The binder covered a patch of a Spirosomataceae glyoxalase made of exposed strands, the loops around them and the edges of nearby helices. This surface mixed nonpolar side chains, including prolines, with charged residues and backbone groups available for hydrogen bonding.

Target sequence: MKKFLFAFLFLSGTAFGQDKLGVIRHNHLALHVKDIPTSTAFYREVLGLKSIPVPENLKAIRAWFDIGNGQQIHLLAGRTEPIVHDRNGSHIALFVENMDKSEAYLNAKKIPFHKQTRFDGVVQIYFADPDGYLFELNEGKKLTAGY

Starting design, a 70-residue minibinder: DPAEDAAKFAEFMALLRANGVSESLVSQLEWQAESGKKNGNAKSSEDWREYIRLVARANGIDPDKYPLLQ

This is the structural model for those sequences.
Amino acid sequence: MKKFLFAFLFLSGTAFGQDKLGVIRHNHLALHVKDIPTSTAFYREVLGLKSIPVPENLKAIRAWFDIGNGQQIHLLAGRTEPIVHDRNGSHIALFVENMDKSEAYLNAKKIPFHKQTRFDGVVQIYFADPDGYLFELNEGKKLTAGY
Amino acid sequence: DPAEDAAKFAEFMALLRANGVSESLVSQLEWQAESGKKNGNAKSSEDWREYIRLVARANGIDPDKYPLLQ
């Protein structure tokens, strides 16, 4: 009678680790603001961003906005620290579909901005929110393959 | 009047600085004002006053307490 050989193949239960953190896209930006009602009105009414529902218990201290492709801006109340944003330092870059239309919108809303044209003809616009968070606008296409 | 508008803008920036608004934001506004002049879309003193009132409120400053902003 032959012996039953139980070969326990220990497939190491460790899945192959990633060779990187595995980021797939930006999720949201959280901005600390000094006066939440004023900043909420700016993002909703002046920038024209769509509000996202906030849990009832957070509505007094949070405001959330959609900026496209599942990405969001979150406003957090209680800022006491200074903001240090600059075109050569920290700032936030967003794509817009049509720069001429975005420029016209900023003018119609009376928002101050800096406009520059690079040597290659690409137009860029910079504007600040009322707390001093600096935004950079670049023209992009919504359906461009590869990013 | 360009000279009067420039003087008023400087008063707005001085008010923001005196009330603890960061030099970063003030520098950004000065940069944006200069771009407006360069590109033919300079804002009037009235347009600036309305925007500076918004900045004041966002920074915990009551703009109605300042004649410059009324």
């Amino acid at each position: 009678m032959k012996k039953f050989l139980f070969a326990f193949l220990f497939l190491s239960g460790t899945a192959f680790g990633q060779d990187k953190l595995g980021v797939i896209r930006h999720n949201h930006l959280a901005l600390h603001v000094k006066d939440i009602p004023t900043s909420t009105a700016f993002y909703r009414e002046v920038l024209g961003l769509k509000s996202i529902p906030v849990p009832e218990n957070l509505k007094a201290i949070r405001a959330w906005f959609d900026i496209g492709n599942g990405q969001q801006i979150h406003l957090l109340a209680g800022r006491t620290e200074p903001i240090v944003h600059d075109r050569n330092g920290s700032h936030i870059a967003l794509f817009v579909e049509n720069m001429d239309k975005s420029e016209a919108y900023l003018n119609a809303k009376k928002i101050p901005f800096h406009k520059q044209t690079r040597f290659d003809g690409v137009v860029q616009i910079y504007f600040a929110d009322p707390d001093g968070y600096l935004f950079e606008l670049n023209e992009g296409k919504k359906l461009t393959a590869g990013y | 009047d360009p000279a009067e508008d420039a003087a008023k803008f400087a008063e707005f920036m001085a008010l923001l600085r005196a009330n603890g608004v960061s030099e970063s934001l003030v520098s950004q506004l000065e940069w944006q004002a200069e771009s407006g002049k360069k590109n033919g879309n300079a804002k009037s003193s009235e347009d600036w006053r309305e925007y500076i009132r918004l900045v004041a409120r966002a920074n915990g400053i009551d703009p109605d307490k300042y004649p410059l902003l009324q």

The binder met this patch with its second and third helices and the adjoining loops. All structures and binding outcomes described here were predicted by computer, and none was measured.

## Variant 1: Trp31Arg/Lys43Glu/Asp47Lys

Owing to Trp31Arg/Lys43Glu/Asp47Lys, the complex was predicted to weaken greatly, and the binder could not be placed reliably. Originally, binder Trp31 lay against target Arg87, His114, Tyr126 and Leu134, binder Lys43 touched target Lys110, Ile111 and Pro112, and binder Asp47 formed a salt bridge with Lys110. New positive charges near Arg87 and Lys110 may have been repelled, although the mutations' effects could not be separated.

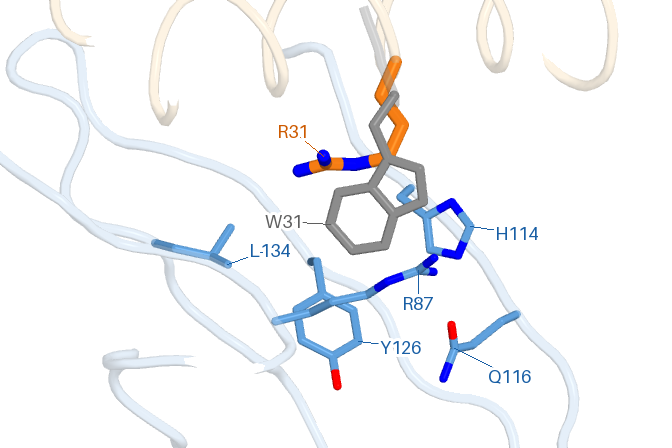
Trp31Arg laid onto the earlier pose, with the old side chain gray, the new one orange, and target Arg87, His114, Tyr126 and Leu134 blue. These views use one predicted model apiece and draw its polar contacts as dashes; the description keeps to bonds found in a majority of the models.

## Variant 2: Trp31Asn

The Trp31Asn variant was expected to bind far less tightly than the starting design. No dependable binding arrangement emerged. The tryptophan on helix 2 had supplied both a broad packing face and a hydrogen bond to target His114. Asparagine can also form hydrogen bonds, so the large ring was probably what it could not replace.

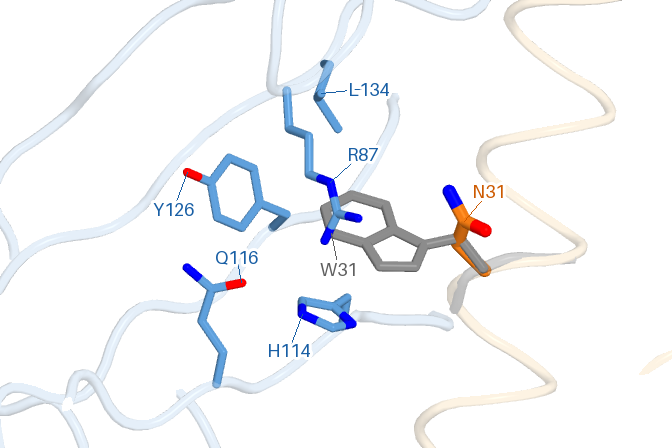
Trp31Asn overlaid on the earlier pose, beside target Arg87, His114, Tyr126 and Leu134.

## Variant 3: Tyr51Ile

The Tyr51Ile change seemed to hurt predicted binding badly, leaving the binder's position uncertain. On helix 3, Tyr51 had rested against target Ile111 and Pro112 while hydrogen-bonding to the backbone of Ala128. Isoleucine is nonpolar but shorter and has no hydroxyl, so it presumably could not do both jobs.

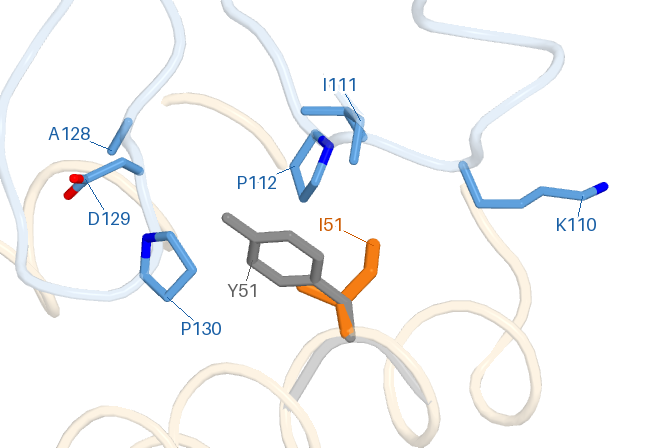
Tyr51Ile overlaid on the earlier pose, near target Ile111, Pro112 and Ala128.

## Variant 4: Leu25Phe

Given Leu25Phe, the variant was expected to surpass the starting design in binding. The leucine on helix 2 had reached only target Gly132, whereas phenylalanine also covered Ala128, Pro130 and Asp131. Its larger, flat side chain probably filled space along this target loop. Elsewhere, binder Lys43 gained a hydrogen bond to target Asn107. The mutation was carried forward.

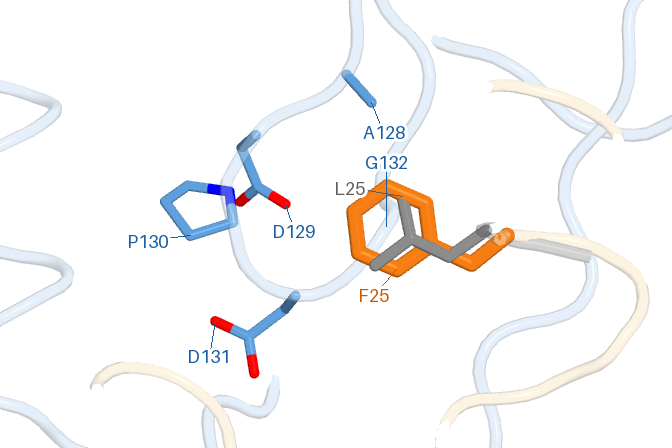
Leu25Phe beside the target stretch from Ala128 to Gly132.

## Variant 5: Ser22Val

The Ser22Val variant lost much of its predicted affinity relative to the best design so far, and gave no trustworthy complex. Binder Ser22, in the loop before helix 2, had hydrogen-bonded to the backbone of target Ile83. Valine lacks the hydroxyl and adds a branched side chain, either of which could have disrupted that close approach.

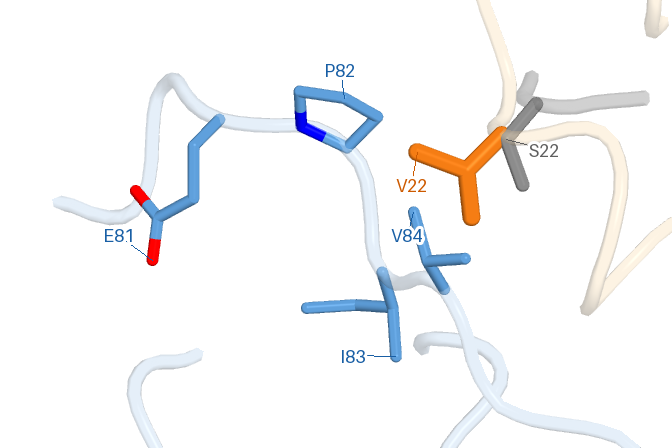
Ser22Val superimposed on the earlier pose, near target Pro82, Ile83 and Val84.

## Variant 6: Phe25His/Asn41Arg/Leu54Tyr

With Phe25His/Asn41Arg/Leu54Tyr, the modelled complex weakened sharply and its geometry became unreliable. Histidine made binder position 25, which had faced target Pro130 and Gly132, more polar. Tyrosine added bulk where binder Leu54 had fitted against target Phe42 and Pro130, while binder Asn41 had only grazed target Glu103 and Asn107. Disturbed nonpolar packing was a plausible cause, but no single mutation could be blamed.

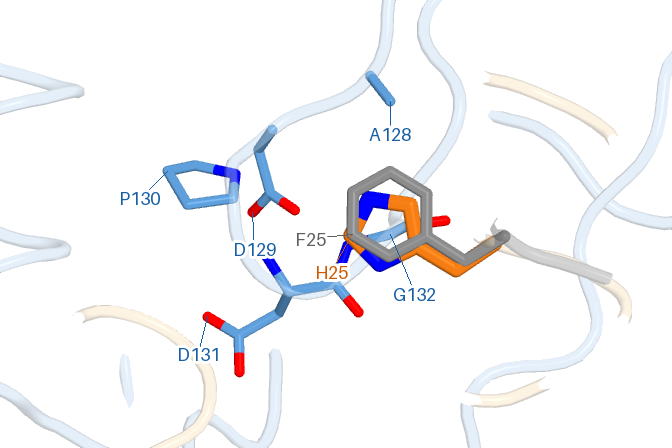
Phe25His superimposed on the earlier pose, beside target Ala128 through Gly132.

## Variant 7: Lys43Leu

The Lys43Leu variant was predicted to bind more tightly than the best design so far. In that design, the binder's loop lysine had touched target Lys110 and hydrogen-bonded to Asn107. Leucine gave up the bond and settled against target Lys110 and Pro112. It likely suited the proline ring and the hydrocarbon stem of Lys110, while removing a positive charge from beside another. The mutation was kept alongside Leu25Phe.

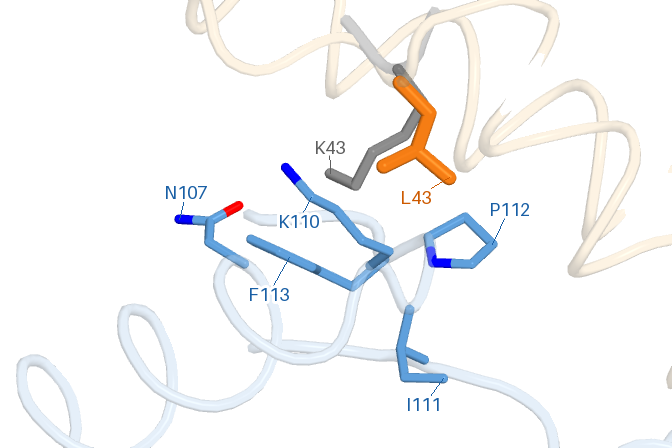
Lys43Leu with target Asn107, Lys110 and Pro112.

## Variant 8: Arg57Glu

The Arg57Glu change seemed to make little difference to predicted binding and was not kept. Binder Arg57 had leaned on target Thr38, whereas glutamate only brushed target Asp35 and Thr38. Tolerance of a charge reversal suggested that this helix 3 position contributed little.

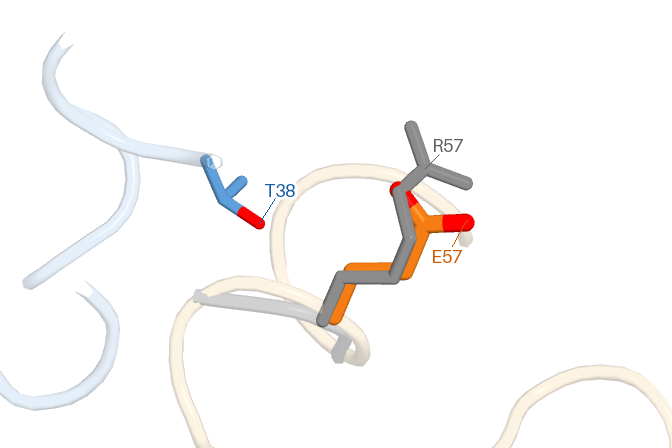
Arg57Glu beside target Thr38.

## Variant 9: Leu54Ile/Ala58Ser/Asn59Asp

Given Leu54Ile/Ala58Ser/Asn59Asp, the variant was expected to fall short of the best design so far in binding. Binder Ile54 retained target Pro130 but lost Phe42, and binder Ser58 added a hydrogen bond to target Asp131. Binder Asp59 exchanged the asparagine's hydrogen bonds to target Arg79 and the Pro130 backbone for a salt bridge with Lys34. Binder Ser22 also lost its backbone partner. The new polar contacts apparently did not repay these combined losses.

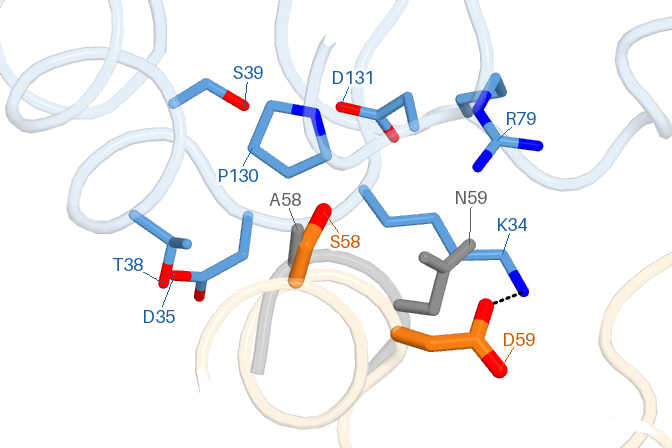
Ala58Ser/Asn59Asp among target Lys34, Thr38, Arg79, Pro130 and Asp131.

## Variant 10: Ser24Glu/Asn39Arg/Asn41His

The Ser24Glu/Asn39Arg/Asn41His variant kept roughly the same predicted affinity and was not carried forward. Binder Glu24 reached beyond target Val84 to His85 and Asp86, and binder Arg39 made fuller contact with target Lys115. Binder His41 touched target Phe113 in place of the earlier hydrogen bond to Asn107. The added contacts brought no clear net benefit.

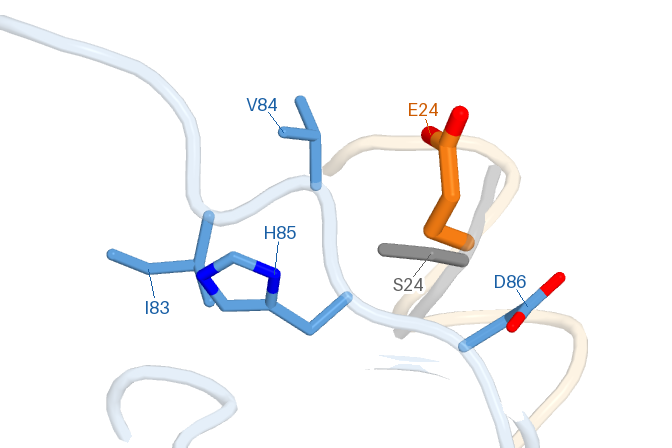
Ser24Glu with target Val84, His85 and Asp86.

## Variant 11: Ala58Lys

Owing to Ala58Lys, the computed complex weakened greatly. Like the alanine, the lysine touched target Thr38 and Pro130, and it added salt bridges to target Asp35 and Asp131 and hydrogen bonds to Ser39 and the Asp35 backbone. However, binder Asn59 lost its bonds to target Arg79 and Pro130, and binder Phe25 lost target Ala128. Accommodating the long side chain probably unseated contacts that mattered more.

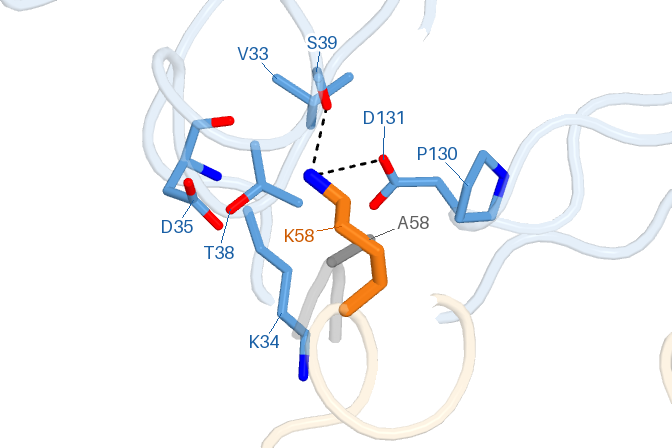
Ala58Lys among target Asp35, Thr38, Ser39, Pro130 and Asp131.

## Variant 12: Gln32His/Ser35Leu/Asn41Phe

The Gln32His/Ser35Leu/Asn41Phe variant was expected to bind far less tightly than the best design so far, and its placement was unresolved. Binder Gln32 had lain along target Pro112, Phe113 and His114. Binder Ser35 and Asn41 had hydrogen-bonded to the target's Lys115 backbone and Asn107, respectively. Leucine and phenylalanine side chains cannot make those bonds, and their bulk may have crowded the interface, but the individual effects remained unknown.

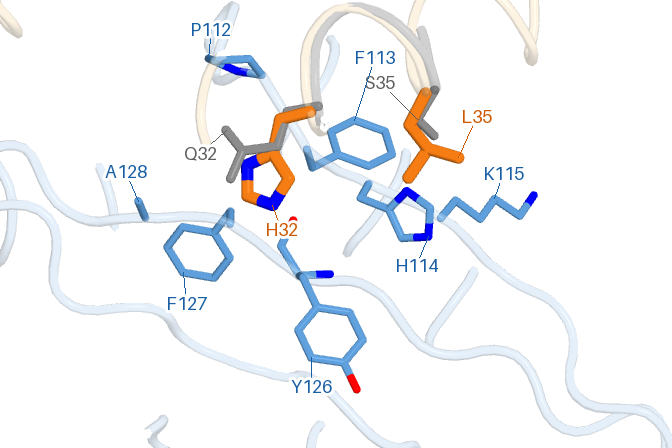
Gln32His/Ser35Leu laid onto the earlier pose, along target Pro112 through Lys115.

## Variant 13: Leu43Ala

The Leu43Ala change seemed to hurt predicted binding. Leucine had contacted target Lys110 and Pro112, whereas alanine made no lasting contact with the target. Since both are uncharged, this suggested that leucine contributed through its packing, beyond any benefit of removing the original lysine's charge.

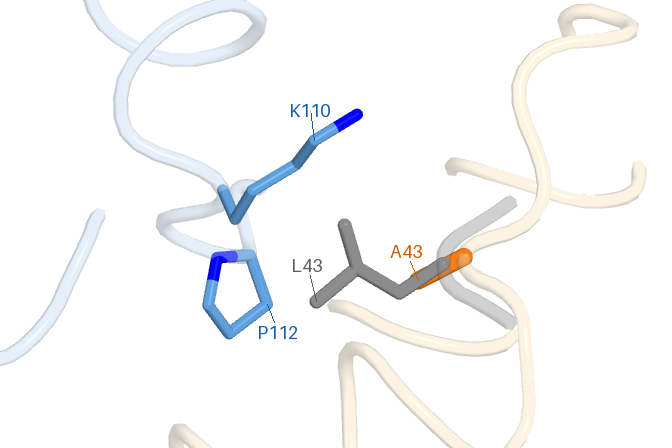
Leu43Ala near target Lys110 and Pro112.

## Variant 14: Ser35Asp

Given Ser35Asp, the variant was expected to trail the best design so far in binding. The binder's new aspartate preserved the contact with target His114 and the bond to the Lys115 backbone, and added a hydrogen bond to His114. These contacts did not explain the decline, though partly burying a charge might have been costly.

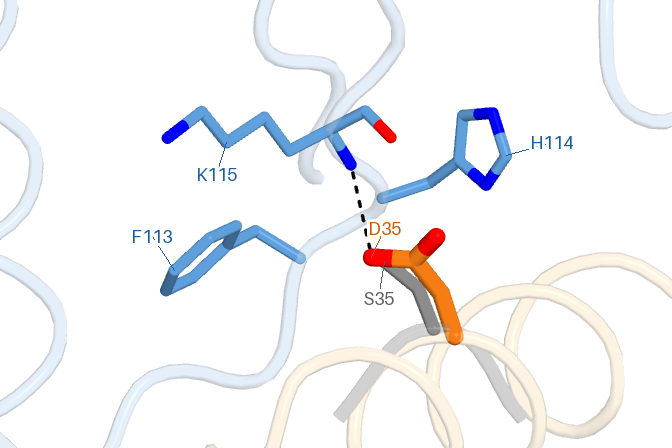
Ser35Asp beside target Phe113, His114 and Lys115.

## Variant 15: Gln32Arg

The Gln32Arg variant lost predicted affinity. Arginine lay along target Pro112, Phe113 and His114 as glutamine had, and gained a hydrogen bond to the Pro112 backbone, but binder Phe25 no longer touched target Ala128. The bulky charged group may have fitted poorly here and disturbed nearby packing.

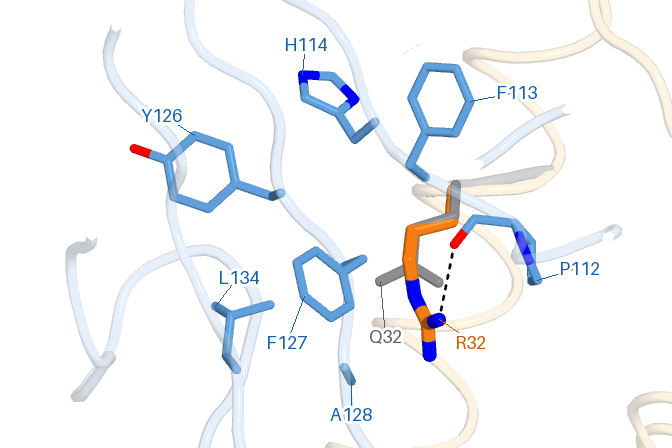
Gln32Arg with target Pro112, Phe113, His114 and Ala128.

## Variant 16: Phe25Asp

With Phe25Asp, the modelled complex became much weaker. Aspartate hydrogen-bonded to target His85 but abandoned the ring's packing against Ala128, Pro130, Asp131 and Gly132. Binder Ser22 and Asn59 lost their hydrogen bonds to the target, although binder Leu54 picked up target Thr38. A short acid probably left a gap and may have been repelled by Asp131.

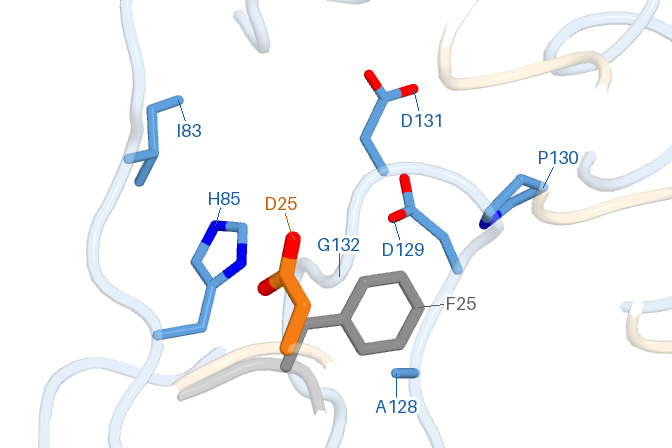
Phe25Asp with target His85 and Ala128 through Gly132.

## Variant 17: Ser24Glu/Gln32Met/Gly36Met

The Ser24Glu/Gln32Met/Gly36Met variant was predicted to bind more tightly than the best design so far, and all three mutations were kept. Binder Met32 retained target Pro112, Phe113 and His114 and extended to Phe127 and Ala128. Binder Met36 covered target Pro112 and Phe113, where glycine had scarcely reached Phe113. Binder Glu24 touched target Val84, as serine had. The flexible, nonpolar methionines plausibly filled out the packing along helix 2, but neither was tested alone.

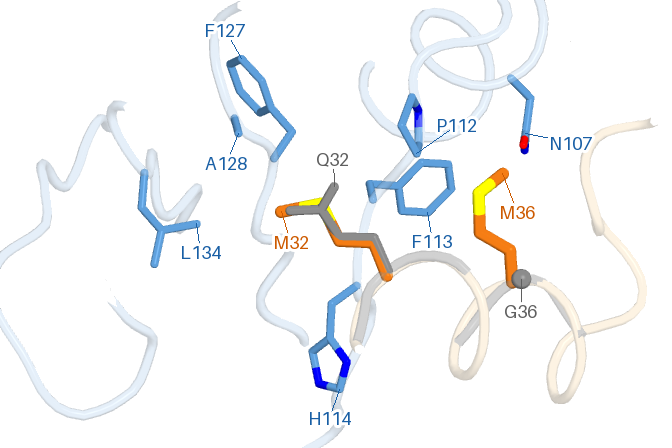
Gln32Met/Gly36Met with target Pro112, Phe113, His114, Phe127 and Ala128.

## The final design

Variant 17 was the best overall, with predicted binding far better than that of the starting design. It carried Ser24Glu/Leu25Phe/Gln32Met/Gly36Met/Lys43Leu, and its interface was modelled with confidence.

Final sequence: DPAEDAAKFAEFMALLRANGVSEEFVSQLEWMAESMKKNGNALSSEDWREYIRLVARANGIDPDKYPLLQ

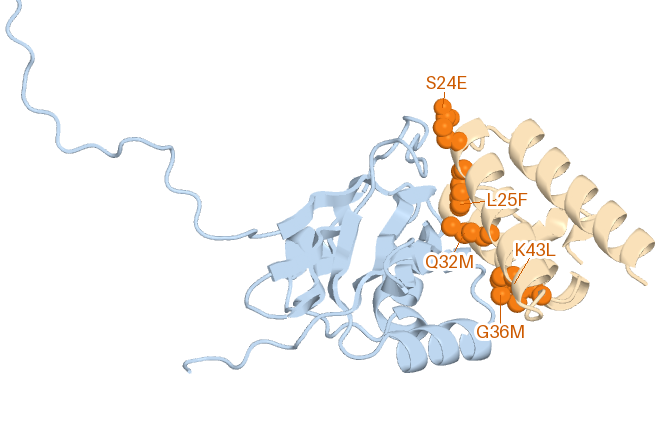
The whole final complex, with the target pale blue, the binder pale orange and the side chains that differ from the start shown as orange spheres.

## What this target wants from a binder

The predictions favored nonpolar coverage around target Pro112 and from Ala128 to Gly132. On the binder, this meant phenylalanine at position 25, leucine at 43 and, on evidence from combined mutations only, methionines at 32 and 36. They also favored keeping binder Trp31 and Tyr51, aromatic residues that joined packing with hydrogen bonding.

Small binder residues were preferred elsewhere: serines at 22 and 35 to bond to the target backbone, and alanine at 58 against target Thr38 and Pro130. Binder Gln28, Asp47, Leu54 and Asn59 also contributed contacts, though their importance was not isolated. Binder positions 24 and 57 appeared tolerant.

The predictions argued against shrinking the binder's packing residues at 25, 31, 43 and 51, and against the charged residues tried at 25, 32, 35 and 58. Each of those charged residues made a new hydrogen bond or salt bridge yet lowered predicted affinity, so the modelled interface favored preserving the existing fit over adding polar contacts.